The target is the Transcription regulator PadR N-terminal domain-containing protein from Microbacteriaceae.

Target sequence: MSTPELREPAFWVLTSLTGGRRHGYAIIQAAVELSDGRTTLAVTTLYATLERLEQAGLVRGDGDEVVGGRLRRYFAITDEGRQRLTDEAARLDAKLRVLRSRLSTPGVTGAPRTAGGAA

Starting minibinder sequence: SKLAEDLAEILKKVDDEEAGLELFYKFIAENTGEADEDLKELAKMFKKAIKEKKDFSYVKARLNDEYDYYKDQD

Structure prediction before any mutation:
Amino acid sequence: MSTPELREPAFWVLTSLTGGRRHGYAIIQAAVELSDGRTTLAVTTLYATLERLEQAGLVRGDGDEVVGGRLRRYFAITDEGRQRLTDEAARLDAKLRVLRSRLSTPGVTGAPRTAGGAA
Amino acid sequence: SKLAEDLAEILKKVDDEEAGLELFYKFIAENTGEADEDLKELAKMFKKAIKEKKDFSYVKARLNDEYDYYKDQD
């Protein structure tokens, strides 16, 4: 029953919603900002991602509102979605630890990593 | 951009959900040689939503996201 790694679009969509609900275009803007420009989402990709995240229970619709004369649909991260991000953070941390162990330069840090295989 | 202007015109006529989407689909068909692949995919999703009688407020909200997206491509 393990969950797969979050794909890049899903990771940034979920992360964009941690600070509060957003309508669709606001999610795209936030994804660009949070990823420092590395993730750009077309609207089609955003909505496919939202549908998958809703089916997984990680995002929910959070109402429709007219803002500036335009109908906006808001999305919010669920408690399950927040937990999924917490799990993903642990996975990324574990990957980073392995990477840094393989790239470390003992002369720069003074010593080889001890028990690197434990973490 | 021209795509954003055309989407704005479609949004003005979305007082009948099927008429608004039909106008959008005609726009895609008339511009197939230059149409963005994202727009072609959007047209398929809208046609499916109407055929399956899904909530049309979703389609309207999605069109507004598309408008903003293409407007900011200028």

Every structure and binding outcome described here was predicted by computation, and none was measured.

## Step 1: D65M

The first replacement, D65M, was flagged for a large loss of predicted affinity. Asp65, in the binder's fourth helix, had rested against the target's Gly24, Tyr25 and Tyr47, hydrogen-bonded to Tyr47 and the backbone of Tyr25, and formed a salt bridge with Arg72. Methionine has no carboxylate to make those polar bonds, which probably explains why the variant could not be placed reliably on the target.

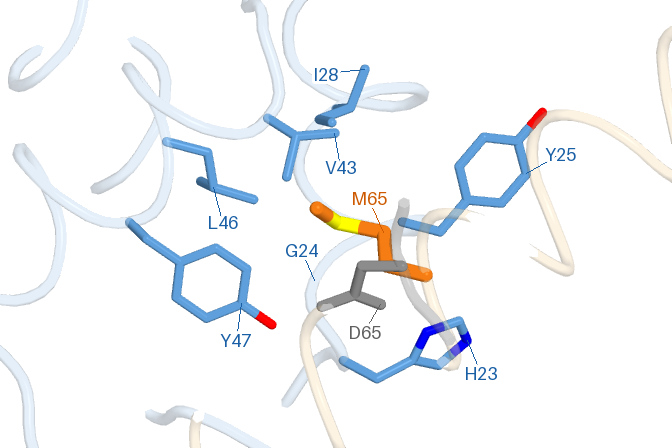
D65M near target residues Gly24, Tyr25 and Tyr47, with the old side chain in gray, the new one in orange and the target's residues in blue. In every panel, a dashed line is a polar contact in that particular model; a bond that most other predictions lack is treated as absent in the text.

## Step 2: D65Y

For D65Y, predicted binding fell far below that of the best design so far, still the starting sequence. No dependable bound structure emerged. Tyrosine can hydrogen-bond, but it is bulky and uncharged, so it likely could neither fit where the aspartate had sat nor pair with the target's Arg72.

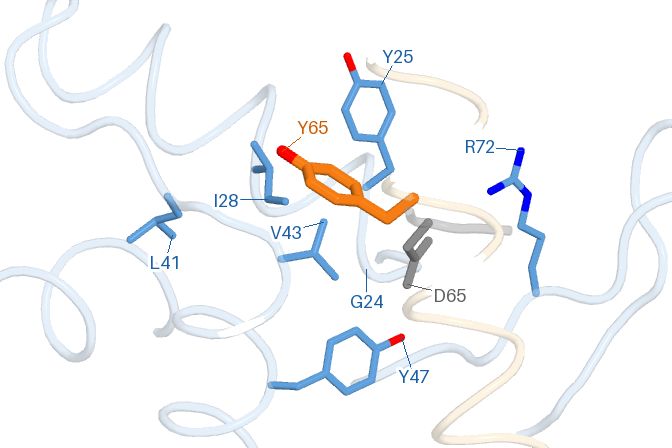
D65Y laid onto the earlier design's pose, with target residues Gly24, Tyr25, Tyr47 and Arg72.

## Step 3: N64K

The N64K variant was predicted to bind the target far worse. The binder's Asn64 had leaned on the target's Arg70 and hydrogen-bonded to the backbone of Leu71. Lysine would bring a longer, positively charged side chain close to Arg70 and Arg72. Repulsion is a plausible cause, though the variant's placement was too uncertain to confirm it.

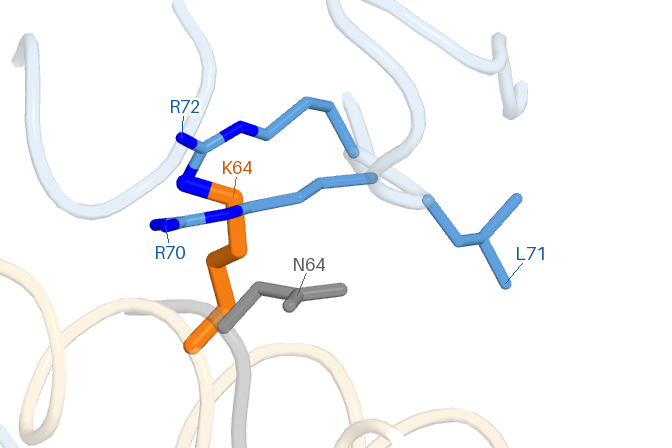
N64K laid onto the earlier design's pose, beside target residues Arg70, Leu71 and Arg72.

## Step 4: A61L

With A61L, modelled binding was essentially unaffected. The binder's Ala61 had touched the target's Arg72 and Arg73, whereas leucine touched Leu71 and Arg73. Elsewhere on the binder, Asp65 gained contact with target Val43, Ser57 lost its hydrogen bonds to target Asp64 and Arg73, and Lys60 parted from Leu71. The gains and losses may have cancelled, and alanine stayed.

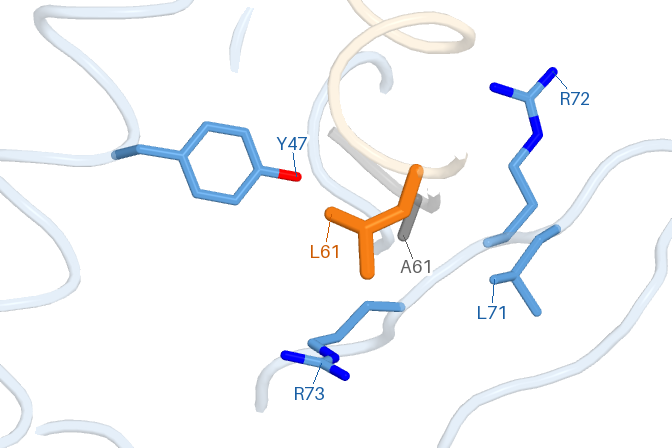
A61L with target residues Leu71, Arg72 and Arg73.

## Step 5: A61Q and Y69G

Together, A61Q and Y69G rendered the binder far less sticky toward the target in the prediction, with no trustworthy bound arrangement. The binder's Tyr69 had lain against the target's Tyr25, Ala42 and Val43. Glycine removes that ring and tends to loosen a helix, while glutamine adds polar bulk at position 61. Either replacement, or both, could have caused the loss.

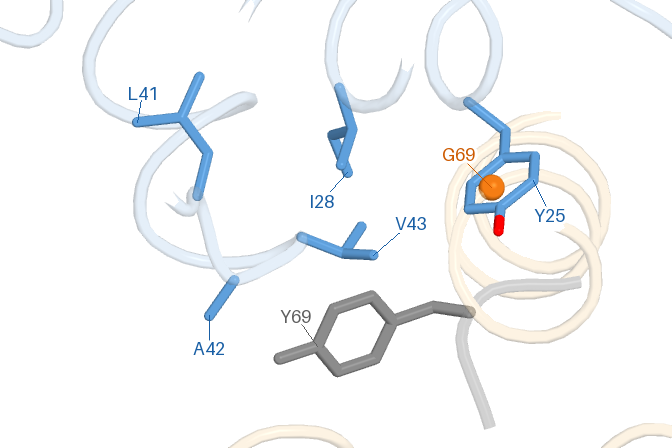
Y69G laid onto the earlier design's pose, facing target residues Tyr25, Ala42 and Val43.

## Step 6: Y69I

With Y69I, the binder was expected to hold the target much less avidly, and where it would sit was unclear. Isoleucine is hydrophobic, but shorter than tyrosine and branched near the backbone. The result suggests that the target patch of Tyr25, Ala42 and Val43 needs a suitable shape as well as a greasy surface.

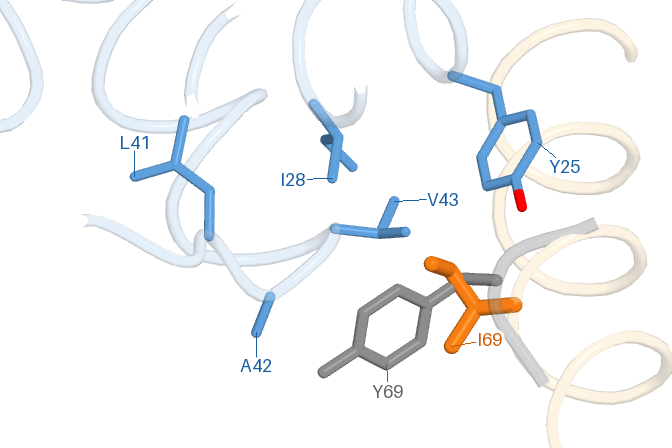
Y69I with target residues Tyr25, Ile28, Ala42 and Val43.

## Step 7: S57W

S57W was flagged for a loss of predicted affinity. Ser57, early in the binder's fourth helix, had hydrogen-bonded to the target's Asp64 and Arg73. Tryptophan lay against Leu71 instead, and the binder's Arg62 lost touch with target Val43. The new hydrophobic contact apparently did not repay what was given up, so the starting design remained in place.

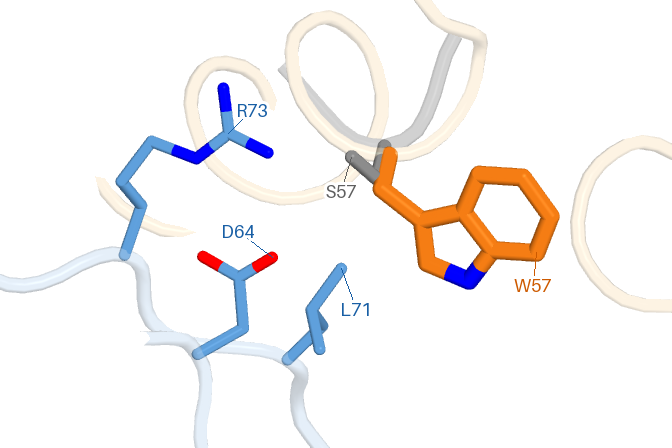
S57W with target residues Asp64, Leu71 and Arg73.

## Step 8: D36K

For D36K, the computed result was a large gain in binding over the best design so far. Position 36 lies in the binder's third helix, and neither aspartate nor lysine kept a consistent contact with the target, so the contacts do not explain the gain. The charge reversal may have acted on the binder's own structure. D36K was carried forward.

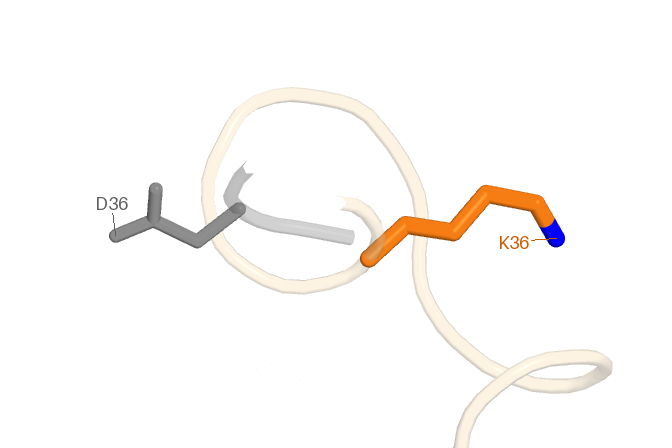
D36K, with the old binder laid onto the new pose and no target residue close enough to be drawn.

## Step 9: Y58P and D72A

The variant adding Y58P and D72A was predicted to bind the target better. In the binder's fourth helix, Tyr58 had contacted the target's Tyr47 and Arg73, and proline kept only Arg73. The binder's Asp72 had touched and hydrogen-bonded to target Tyr25, which alanine merely grazed.

Losing contacts does not account for a gain. Proline can suit the first turn of a helix, and alanine generally favors helices, so the benefit may have been structural. Neither replacement was tested alone, and both were kept.

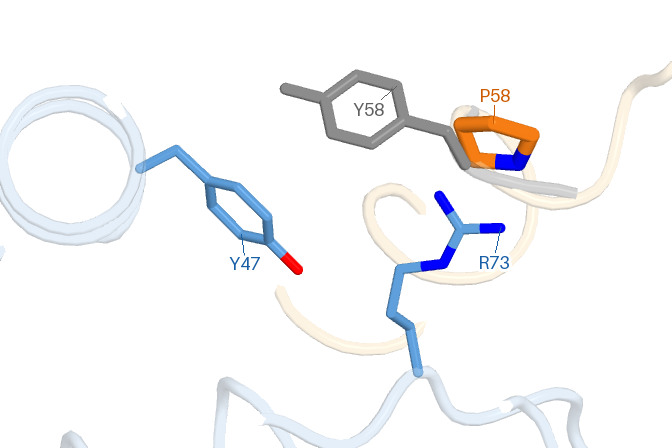
Y58P with target residues Tyr47 and Arg73.

## Step 10: D65P

Predicted binding suffered badly with D65P, and no convincing complex formed in the model. Proline cannot reproduce the aspartate's bonds to the target's Tyr25, Tyr47 and Arg72, and this deep in a helix it probably distorts the backbone too. Like methionine and tyrosine before it, it lacks the short acidic side chain that this site appears to need.

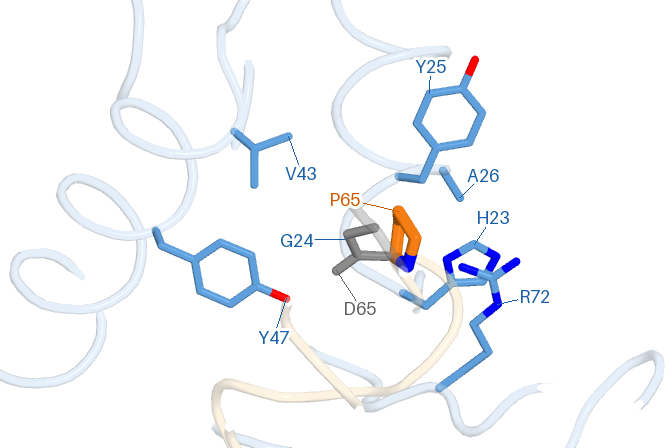
D65P laid onto the earlier design's pose, among target residues Gly24, Tyr25, Tyr47 and Arg72.

## Step 11: R62H

R62H made the modelled binder less sticky toward the target. In the best design so far, the binder's Arg62 rested on the target's Tyr47. Histidine did the same, and binder Asp65 even picked up target Val43, so the contacts leave the loss unexplained. Arginine's long, flexible side chain may simply cover the tyrosine ring better.

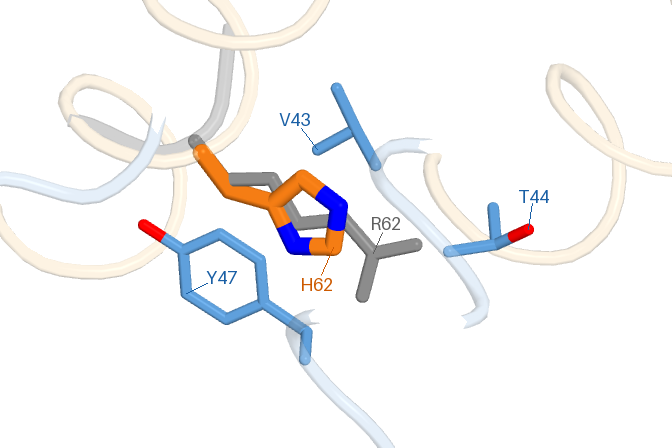
R62H with target residues Val43, Thr44 and Tyr47.

## Step 12: D38V

With D38V, the binder was expected to grip the target more avidly. Asp38, in the binder's third helix, had by then been hydrogen-bonding to the target's Thr44. Valine made no lasting target contact, but the binder's Glu41 gained a hydrogen bond to Thr44, and its Arg62 regained target Val43. The benefit was thus probably indirect, perhaps because two acidic residues no longer competed for one threonine. D38V joined the best design so far.

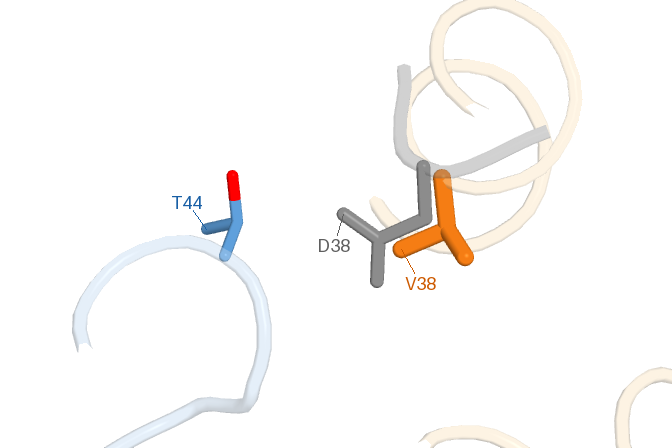
D38V with target residue Thr44.

## Step 13: N64S and A72S

The pair N64S and A72S was flagged for lower predicted affinity. The binder's Asn64 had lain against the target's Arg70 and hydrogen-bonded to both that residue and the Leu71 backbone. The variant docked differently, with Ser64 against target Tyr25, while Ser72 lacked even alanine's faint touch on that ring. Serine may be too short to hold the target's strand from position 64, but the two replacements' effects cannot be separated.

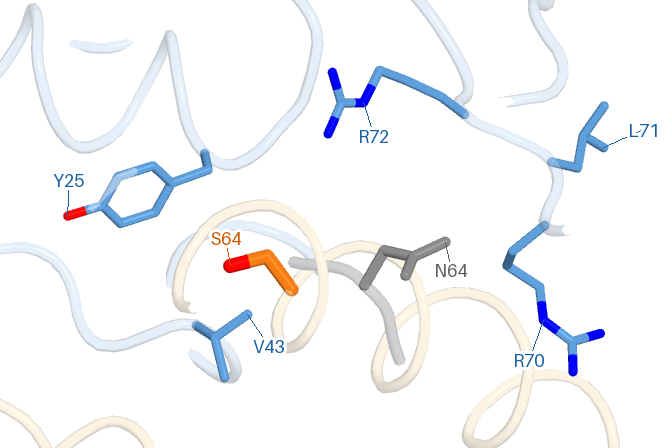
N64S with target residues Tyr25, Arg70 and Leu71.

## Step 14: P58E and N64E

For P58E with N64E, predicted binding dropped far below the best design so far. The binder again sat differently. Its Glu58 lost the contact that proline had made with target Arg73, and its Glu64 left Arg70 and Leu71 for the target's Gly24, Tyr25 and Tyr47, hydrogen-bonding to the last. Asp65 had occupied that site, so a neighboring carboxylate may have competed for it and shifted the helix, though P58E could also have contributed.

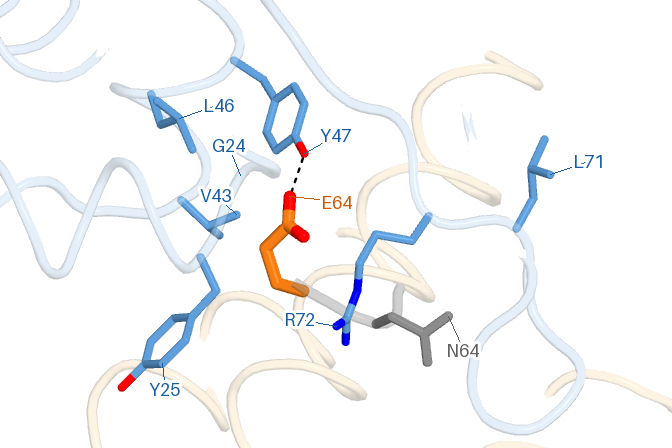
N64E with target residues Gly24, Tyr25, Tyr47 and Leu71.

## Step 15: R62S

The R62S variant was computed to bind the target worse. The binder's Arg62 had spanned the target's Val43 and Tyr47, whereas serine only brushed Tyr47. Binder Glu41 lost its hydrogen bond to target Thr44, and binder Asp65 its packing against Tyr47. Although the binder's Lys60 gained target Leu71, its Asp55 came near the target's Asp64, a like charge. As with histidine, a shorter side chain seemed to serve this position less well.

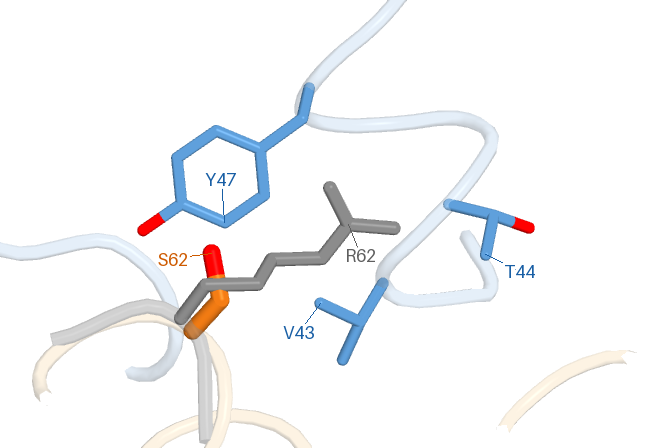
R62S with target residues Val43, Thr44 and Tyr47.

## Step 16: Y69E

Predicted binding suffered with Y69E. The binder's Tyr69 had covered the target's Tyr25, Ile28, Ala42 and Val43, and glutamate reached only Ala42 and Val43. The hydrogen bond from binder Glu41 to target Thr44 also disappeared. A narrow, charged side chain is probably a poor substitute for a broad ring on this largely nonpolar patch.

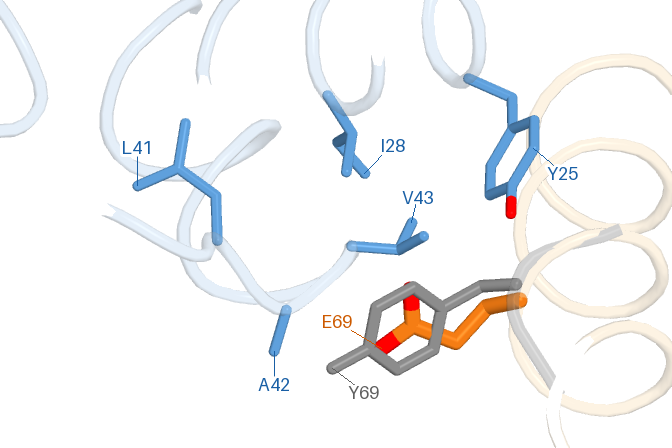
Y69E with target residues Tyr25, Ile28, Ala42 and Val43.

## Step 17: S57N

S57N left the binder about as sticky toward the target as before in the prediction. By this stage the binder's Ser57 only skimmed the target's Asp64, Leu71 and Arg73, so there was presumably little to lose. Asparagine settled against Leu71 without a clear benefit, and serine was retained.

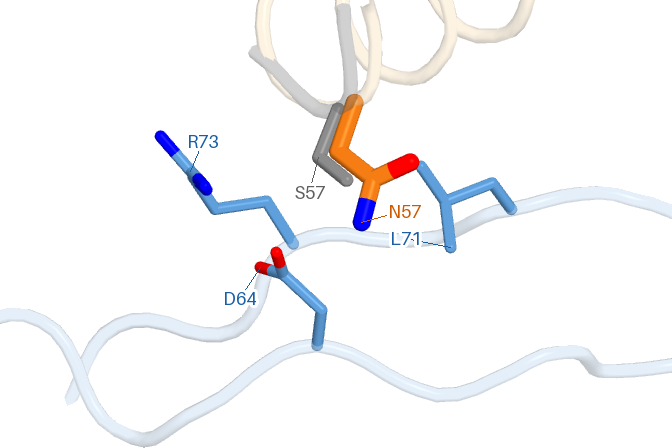
S57N with target residues Asp64, Leu71 and Arg73.

## What this target wants from a binder

The best design overall came from step 12. It carried D36K, D38V, Y58P and D72A, and was predicted to bind far better than the start, with a confidently modelled interface.

Final sequence: SKLAEDLAEILKKVDDEEAGLELFYKFIAENTGEAKEVLKELAKMFKKAIKEKKDFSPVKARLNDEYDYYKAQD

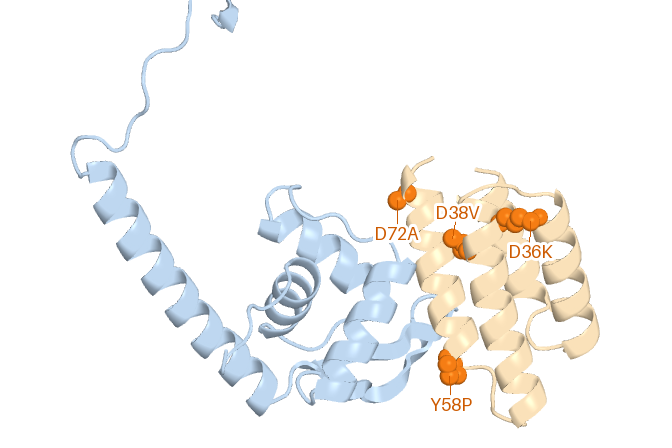
The whole final complex, with the target in pale blue, the binder in pale orange and the side chains that differ from the start as orange spheres.

The predictions favor an interface built on the binder's fourth helix and centered on aspartate at 65, whose carboxylate links the target's Tyr25 backbone, Tyr47 and Arg72. Beside it, they favor asparagine at 64 to hydrogen-bond to target Arg70 and the Leu71 backbone, a long arginine at 62 across target Val43 and Tyr47, and tyrosine at 69 over target Tyr25, Ile28, Ala42 and Val43. The binder's Asp68 added a salt bridge to Arg72 and its Glu41 a hydrogen bond to Thr44, while its Glu66 and Tyr67 lay against Val43 and Arg70 respectively, though none of these was varied.

The room for improvement lay outside that core. The predictions favor lysine at binder position 36 and valine at 38 over aspartates, although neither steadily touched the target, along with proline at 58 and alanine at 72 as a pair. Leucine at 61 and asparagine at 57 were tolerated without gain. The models argue against a bulky tryptophan at 57, shortening Arg62, replacing Asn64, giving up the ring at 69 and, most consistently, removing the carboxylate at 65.